The target was a bacterial nucleotidyltransferase.

Target sequence: MNNPRVFSYRQGELLAKVLNKAGVDYLFIGKSGAIILGYPDTTQDVDIYPKKDVENGKRIIKALIELGFSLDKKTKEAIIQGKDFVQIKSGPFDIDLVFAPDGFENYDEIRMRSVKVGQFPVANIEDIIKSKEAAKRERDLRDLPLLREFARTFKKGKK

Starting minibinder sequence: NLKIIIKILKIILIILKAKSKKYQKKLINGEEDDEEFFQKEQKIIKKLLKIYVKLKNEYKKQQ

The two are predicted to dock like this:
Amino acid sequence: MNNPRVFSYRQGELLAKVLNKAGVDYLFIGKSGAIILGYPDTTQDVDIYPKKDVENGKRIIKALIELGFSLDKKTKEAIIQGKDFVQIKSGPFDIDLVFAPDGFENYDEIRMRSVKVGQFPVANIEDIIKSKEAAKRERDLRDLPLLREFARTFKKGKK
Amino acid sequence: NLKIIIKILKIILIILKAKSKKYQKKLINGEEDDEEFFQKEQKIIKKLLKIYVKLKNEYKKQQ
């Protein structure tokens, strides 16, 4: 049974497969990235860090339309231009396209340290934590002690 | 003894995470389809992780 308004691993894998097939340069980050890495949480949003590039933006648009997202002209232009934050609520689940995540220096460096979990290209847990530390939002600060403990104790030694 | 409780909770979390990871793989493979059950399970494991972190911090303050 599908839950079209809640992110699931099945829908995340479908997203990753279509993005990968389209040749999109991107990483899962944020809470969805941590969950893919094994952090015990849930989310309604998926956080994607795409490389800022016109051709990459075109590939993103093609992939999202294939997945059933409706994209108006303004949203397509924002994706092409790589606007810092593009929120998409017009499809099976909510997607945040984050072209300029707090605490990330540049895409290629984050990608170099990234990991692959099945079909999911994911920023590593240390970079996700660094990004949340830099953002300093209330929800990020609330999650940080748990994420740090997860990275220290439960990601290490068993994975 | 607080130190013993912390050790036991860590073991419980490791076991629960391992079982949850196996179920997650089954959801992805289509061998299971109850994602709502999985999400409820993740919330419980997060609550236990919160308790674990709080107890570790309390023990640290007593040192």

All structures and binding outcomes described here were computed, and none was measured.

## Mutant 1

Substituting F to R at position 38, in the binder's second helix, gave a poorer predicted binder than the starting design, which remained the reference (the best design so far). F38 had packed against target Y9, whereas the mutant could not be placed on the target with confidence. A flexible, charged arginine was probably a poor replacement for a hydrophobic ring beside that tyrosine.

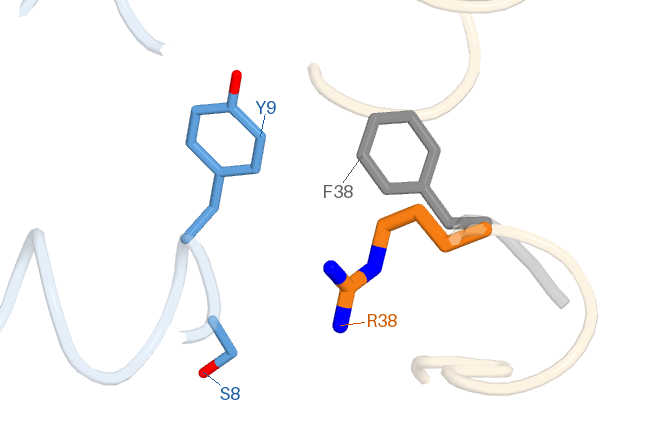
F to R at position 38 near target S8 and Y9, with the mutant overlaid on the reference pose, the old side chain gray, the new one orange and target residues blue. Dashes in these pictures mark polar contacts in a single prediction; the text follows the consensus of the predictions, so the two can differ.

## Mutant 2

With V to N at position 53 and K to P at position 56, the design was predicted to bind far worse. In the reference, binder V53 lay against target L146 and E149, and binder K56 formed a salt bridge with E149. No reliable binding arrangement emerged for the mutant. Asparagine adds polarity, while proline removes the charge and disrupts helices, so either could have been responsible. Both were discarded.

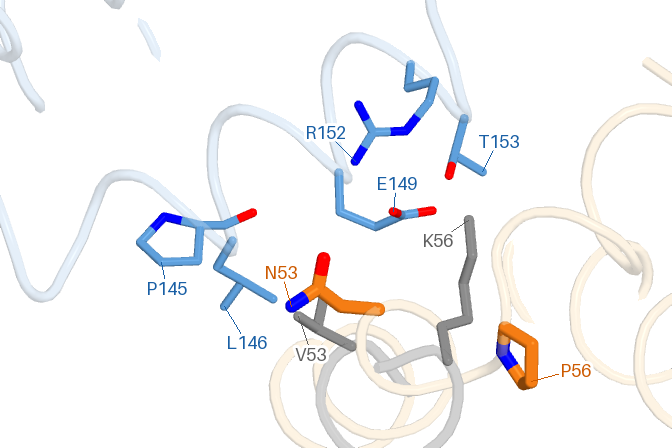
V to N at position 53 and K to P at position 56, with target L146, E149 and R152.

## Mutant 3

The substitution K to Y at position 43 left predicted binding about the same and was not kept. Binder K43 had only grazed target T42, and the tyrosine found no consistent partner. The position appeared too peripheral for an aromatic ring to add useful packing.

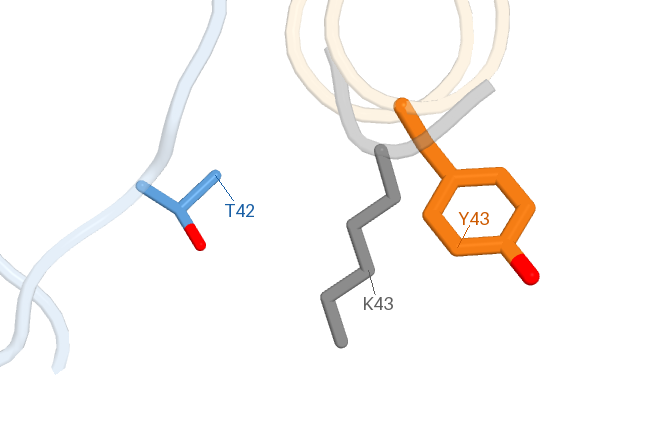
K to Y at position 43, beside target T42.

## Mutant 4

Combining K to R at position 17 with F to G at position 38 produced a poorer predicted binder, and neither was retained. K17, in the binder's first helix, had rested on target F150 and F154, and binder F38 on target Y9. The mutant's placement was uncertain. Loss of the F38 ring, shared with mutant 1, was a plausible cause, although the arginine's effect could not be separated from it.

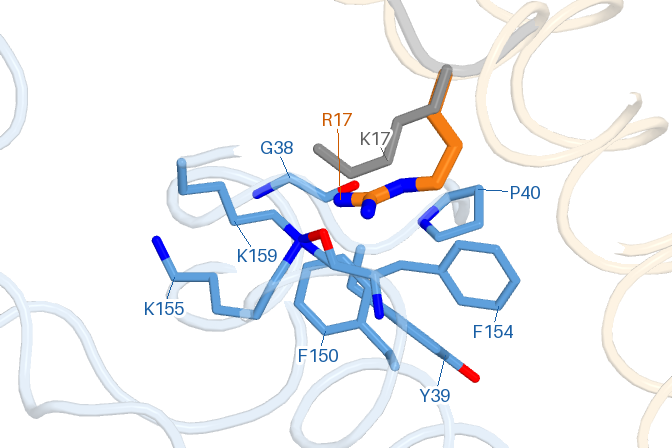
K to R at position 17 near target F150 and F154, with the mutant overlaid on the reference pose.

## Mutant 5

After V to I at position 53, the design was predicted to bind worse, so valine stayed. Isoleucine touched the same target residues, L146 and E149. Elsewhere, binder L49 lost its packing on target P40, while binder Q24 gained a hydrogen bond to the backbone of target I35. The larger side chain may have fitted less comfortably, but the contacts offered no clear explanation.

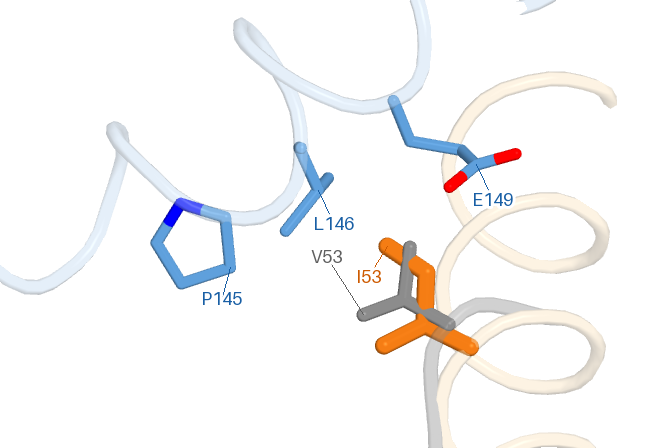
V to I at position 53, with target P145, L146 and E149.

## Mutant 6

Changing E to L at position 35, early in the second helix, made little difference to predicted binding. Leucine packed on target S8 as glutamate had, suggesting that this contact did not require a negative charge. The reference was unchanged.

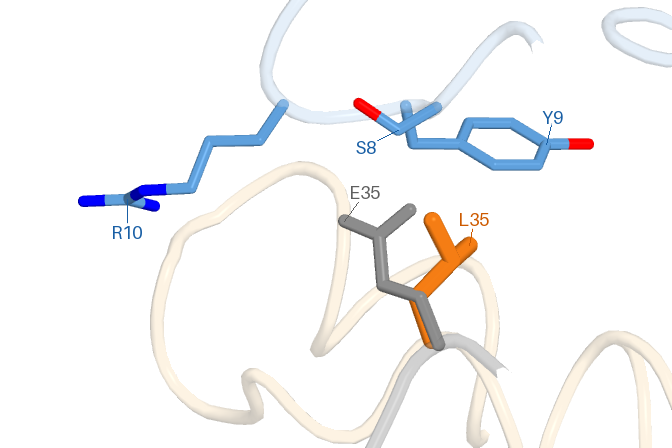
E to L at position 35, with target S8, Y9 and R10.

## Mutant 7

The pair I to L at position 4 and Q to N at position 39 yielded a better predicted binder, which became the reference. Neither residue at binder position 4 engaged the target consistently, and the shorter N39 kept the packing on target T42. Binder L27 and E35 gained contact with target Y9, and binder Q24 hydrogen-bonded to the backbone of target I35, while contacts with target P40, E149 and T153 were trimmed. The binder may have settled closer to Y9, but neither substitution could be credited individually.

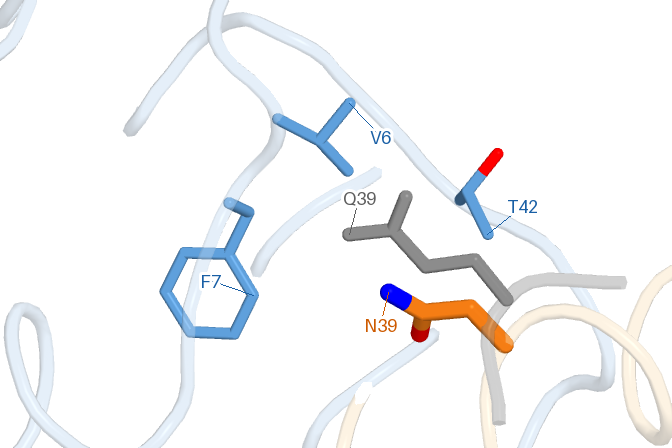
Q to N at position 39, with target V6, F7 and T42.

## Mutant 8

The mutant carrying Q to Y at position 42 was predicted to bind worse and was set aside. Binder Q42 had packed on target P40, whereas the tyrosine met target P145 and L146 in a shifted pose. Binder Q24 and E35 lost hydrogen bonds to the backbone of target I36 and R10, respectively. The ring was probably too bulky for the site beside P40.

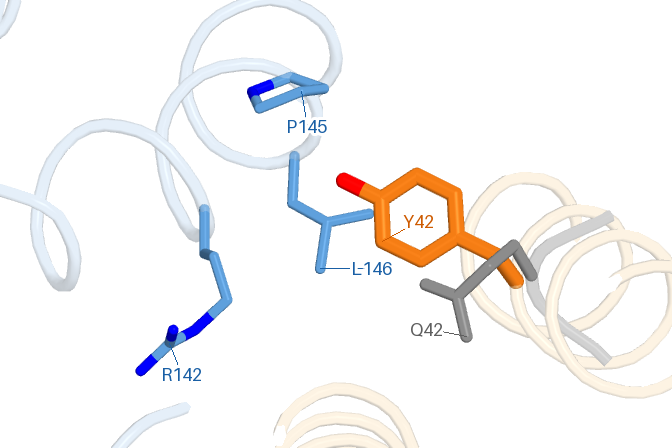
Q to Y at position 42 near target R142, P145 and L146, with the reference binder overlaid on the new pose.

## Mutant 9

A better predicted binder resulted from K to H at position 46, and it replaced the reference. The lysine had formed salt bridges with target D41 and D143, but also lay near the like charge of target K31. Histidine kept the packing on target D41 and L146 and hydrogen-bonded to the backbone of target P40. That bond, together with relief from charge repulsion, apparently outweighed the lost salt bridges.

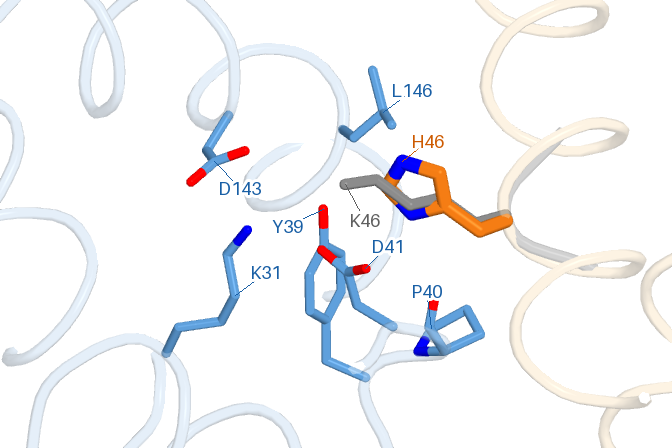
K to H at position 46, with target K31, P40, D41, D143 and L146.

## Mutant 10

With H to V at position 46, the design was a far poorer predicted binder, so histidine was retained. The binder adopted a different pose, in which valine touched target E149 instead of P40, D41 and L146. Unlike lysine and histidine, valine is short and has no polar group, which likely left it unable to engage the target loop around D41.

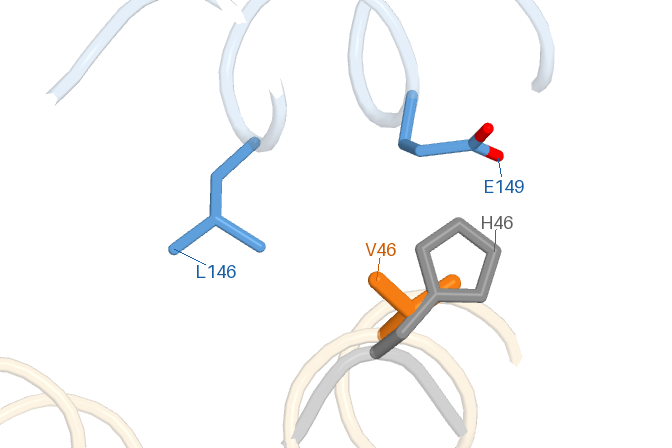
H to V at position 46 near target L146 and E149, with the reference binder overlaid on the new pose.

## Mutant 11

Substituting N to T at position 39 gave a design predicted to bind far worse, and it was dropped. Binder N39 had packed on target T42, but threonine had no lasting contact and the binder docked differently. Since glutamine and asparagine had both reached T42, the site may have suited an amide better than a short side chain branched next to the backbone.

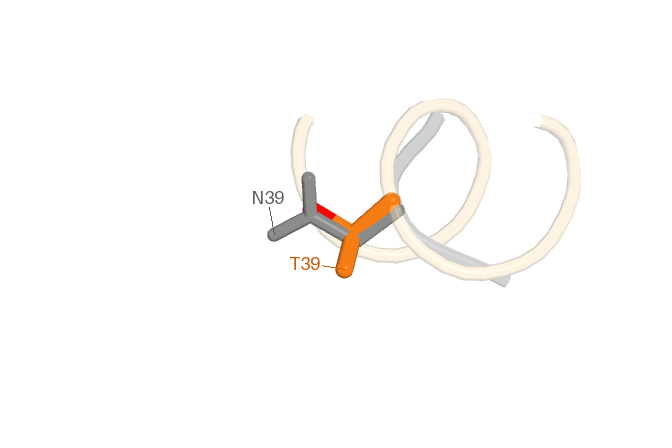
N to T at position 39, with the reference binder overlaid on the new pose and no target residue close enough to draw.

## Mutant 12

The substitution K to L at position 17 produced a better predicted binder and was carried forward as the reference. Lysine had packed on target G38 and F154 and hydrogen-bonded to the G38 backbone. Leucine gave up that bond and packed on target P40 and F154, while binder K10 and L13 regained contact with F154. A hydrophobic side chain plausibly suited these nonpolar rings better than a charged one.

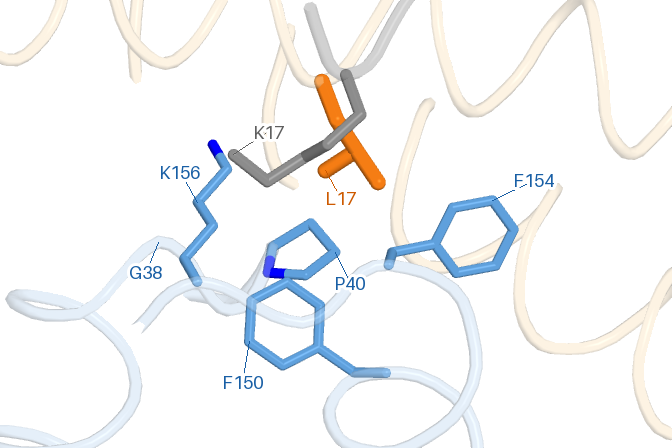
K to L at position 17, with target G38, P40, F150 and F154.

## Mutant 13

Together, L to A at position 13 and Q to N at position 24 made a far poorer predicted binder, and both were rejected. Alanine still touched target F154. Asparagine still packed on target Y9, but lacked the hydrogen bonds that glutamine had made to Y9 and the backbone of target I35. Binder L27 also lost contact with Y9, and binder I28 with target F120. The shorter amide may have loosened this region, although the smaller alanine could also have contributed.

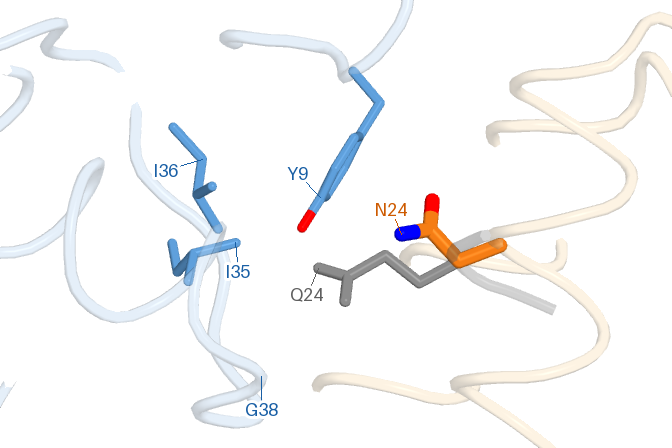
Q to N at position 24, with target Y9, I35, I36 and G38.

## Mutant 14

The design with L to V at position 49 was predicted to bind worse, leaving the reference in place. Binder L49 had sat among target P40, L146 and F154, while valine only brushed P40 and L146. Binder Q42 also lost its hydrogen bond to the backbone of target Y39. Leucine's extra length seemed necessary to fill this hydrophobic site.

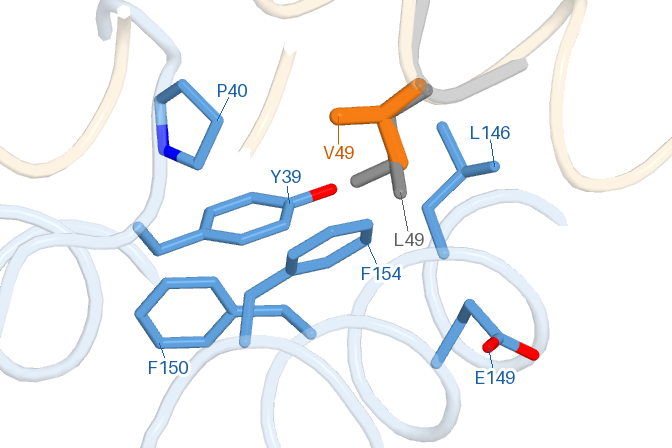
L to V at position 49, with target P40, L146, F150 and F154.

## Mutant 15

Predicted binding was essentially unchanged by E to F at position 41, which was not adopted. Neither side chain at this second-helix position made sustained contact with the target, so the added hydrophobic surface presumably had nothing to pack against.

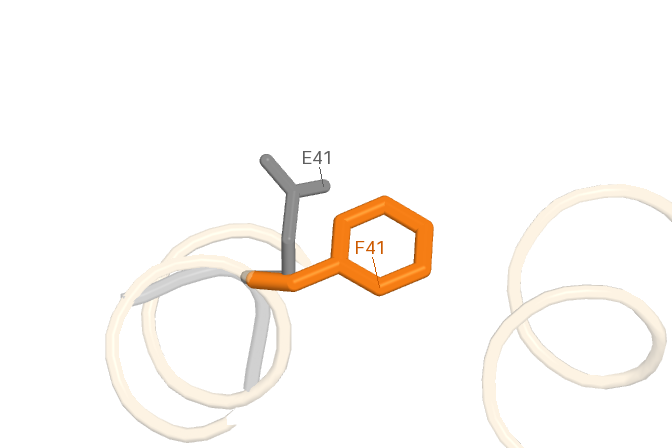
E to F at position 41, with no target residue close enough to draw.

## Mutant 16

A mutant with I to V at position 14 and K to G at position 50 was predicted to bind about as well as the reference, which was kept. Valine preserved the packing on target F154, whereas glycine gave up most of the lysine's contact with target L146. Binder Q42 gained contact with target D41. Both positions appeared to tolerate smaller residues, though opposing effects could have canceled.

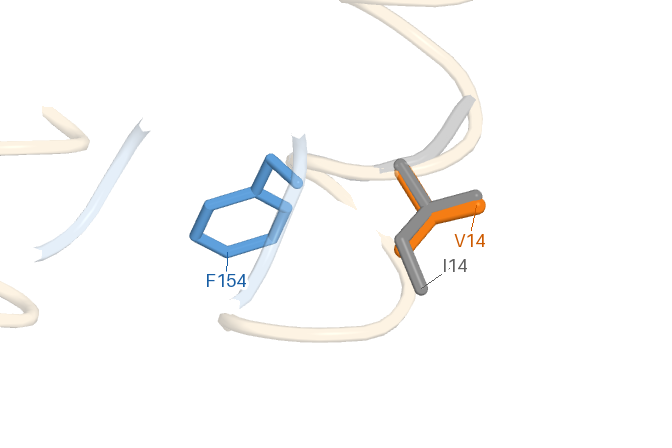
I to V at position 14, beside target F154.

## Mutant 17

Changing I to S at position 45 gave a comparable predicted binder and was not carried forward. Serine still touched target P40. Binder L49 gained packing on target Y39, while binder Q24 lost its bond to the backbone of target I35. A large hydrophobic residue seemed less important here than at position 49.

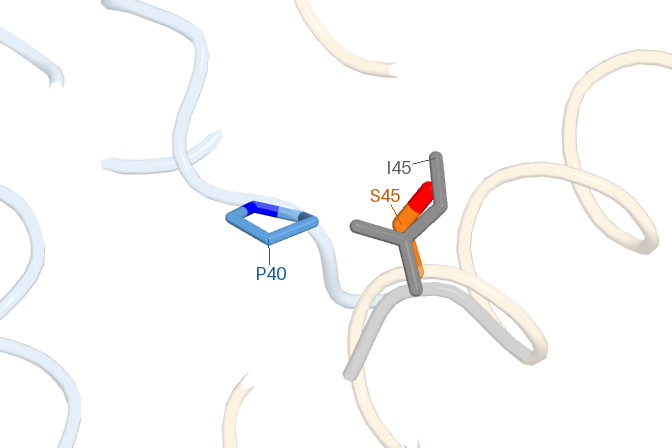
I to S at position 45, beside target P40.

## Mutant 18

With E to Q at position 35, the design was predicted to bind about equally well, and glutamate stayed. Glutamine kept the packing on target S8 and the hydrogen bond to the backbone of target Y9, but lost the packing on Y9 and the bond to the backbone of target R10. As in mutant 6, the charge appeared dispensable.

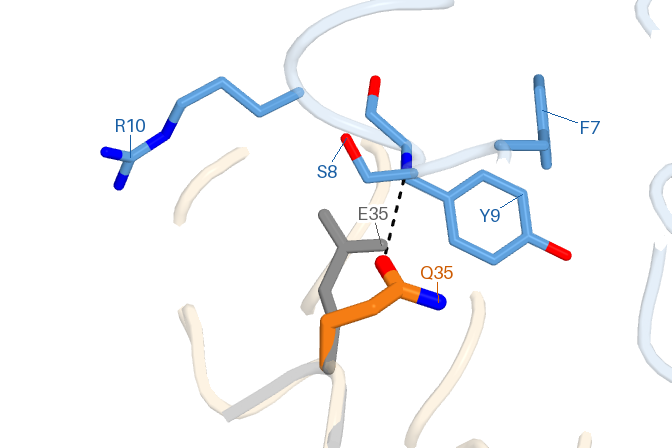
E to Q at position 35, with target F7, S8, Y9 and R10.

## Final design

The best design was mutant 12, a far better predicted binder than the starting design, with a confidently modeled interface. It carried I to L at position 4, K to L at position 17, Q to N at position 39 and K to H at position 46.

Final sequence: NLKLIIKILKIILIILLAKSKKYQKKLINGEEDDEEFFNKEQKIIHKLLKIYVKLKNEYKKQQ

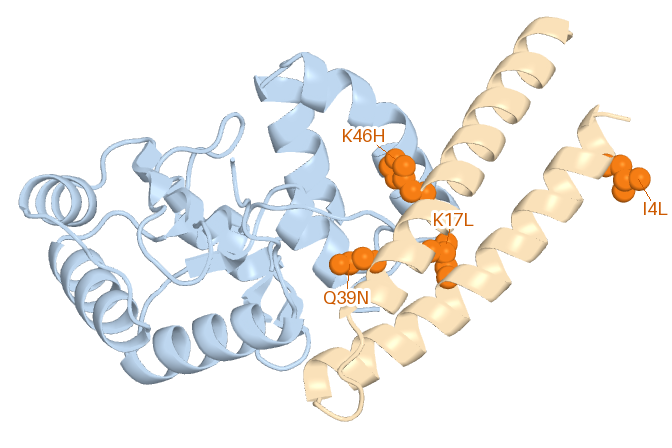
The whole final complex, with the target pale blue, the binder pale orange and side chains that differ from the start as orange spheres.

The predictions favored hydrophobic cover for target P40, L146 and F154, supplied by leucines at binder positions 17 and 49 and supported by L13, Y52 and V53. Around target Y9, they favored an aromatic ring at binder position 38 and probably a glutamine at 24, long enough to hydrogen-bond. Along the target loop from Y39 to T42, they favored polar binder residues: an amide at 39, glutamine at 42 and histidine at 46, the last two bonding to the target backbone. Binder K56 paired with target E149, but was never tested alone.

Binder positions 35, 41, 43 and 45 tolerated the substitutions tried, as did 14 and 50 together. The predictions argued against removing the ring at 38, placing a bulky aromatic at 42, enlarging V53, or using short, branched residues at 39, 46 and 49. They also disfavored shortening L13 and Q24 together, and combining asparagine at 53 with proline at 56.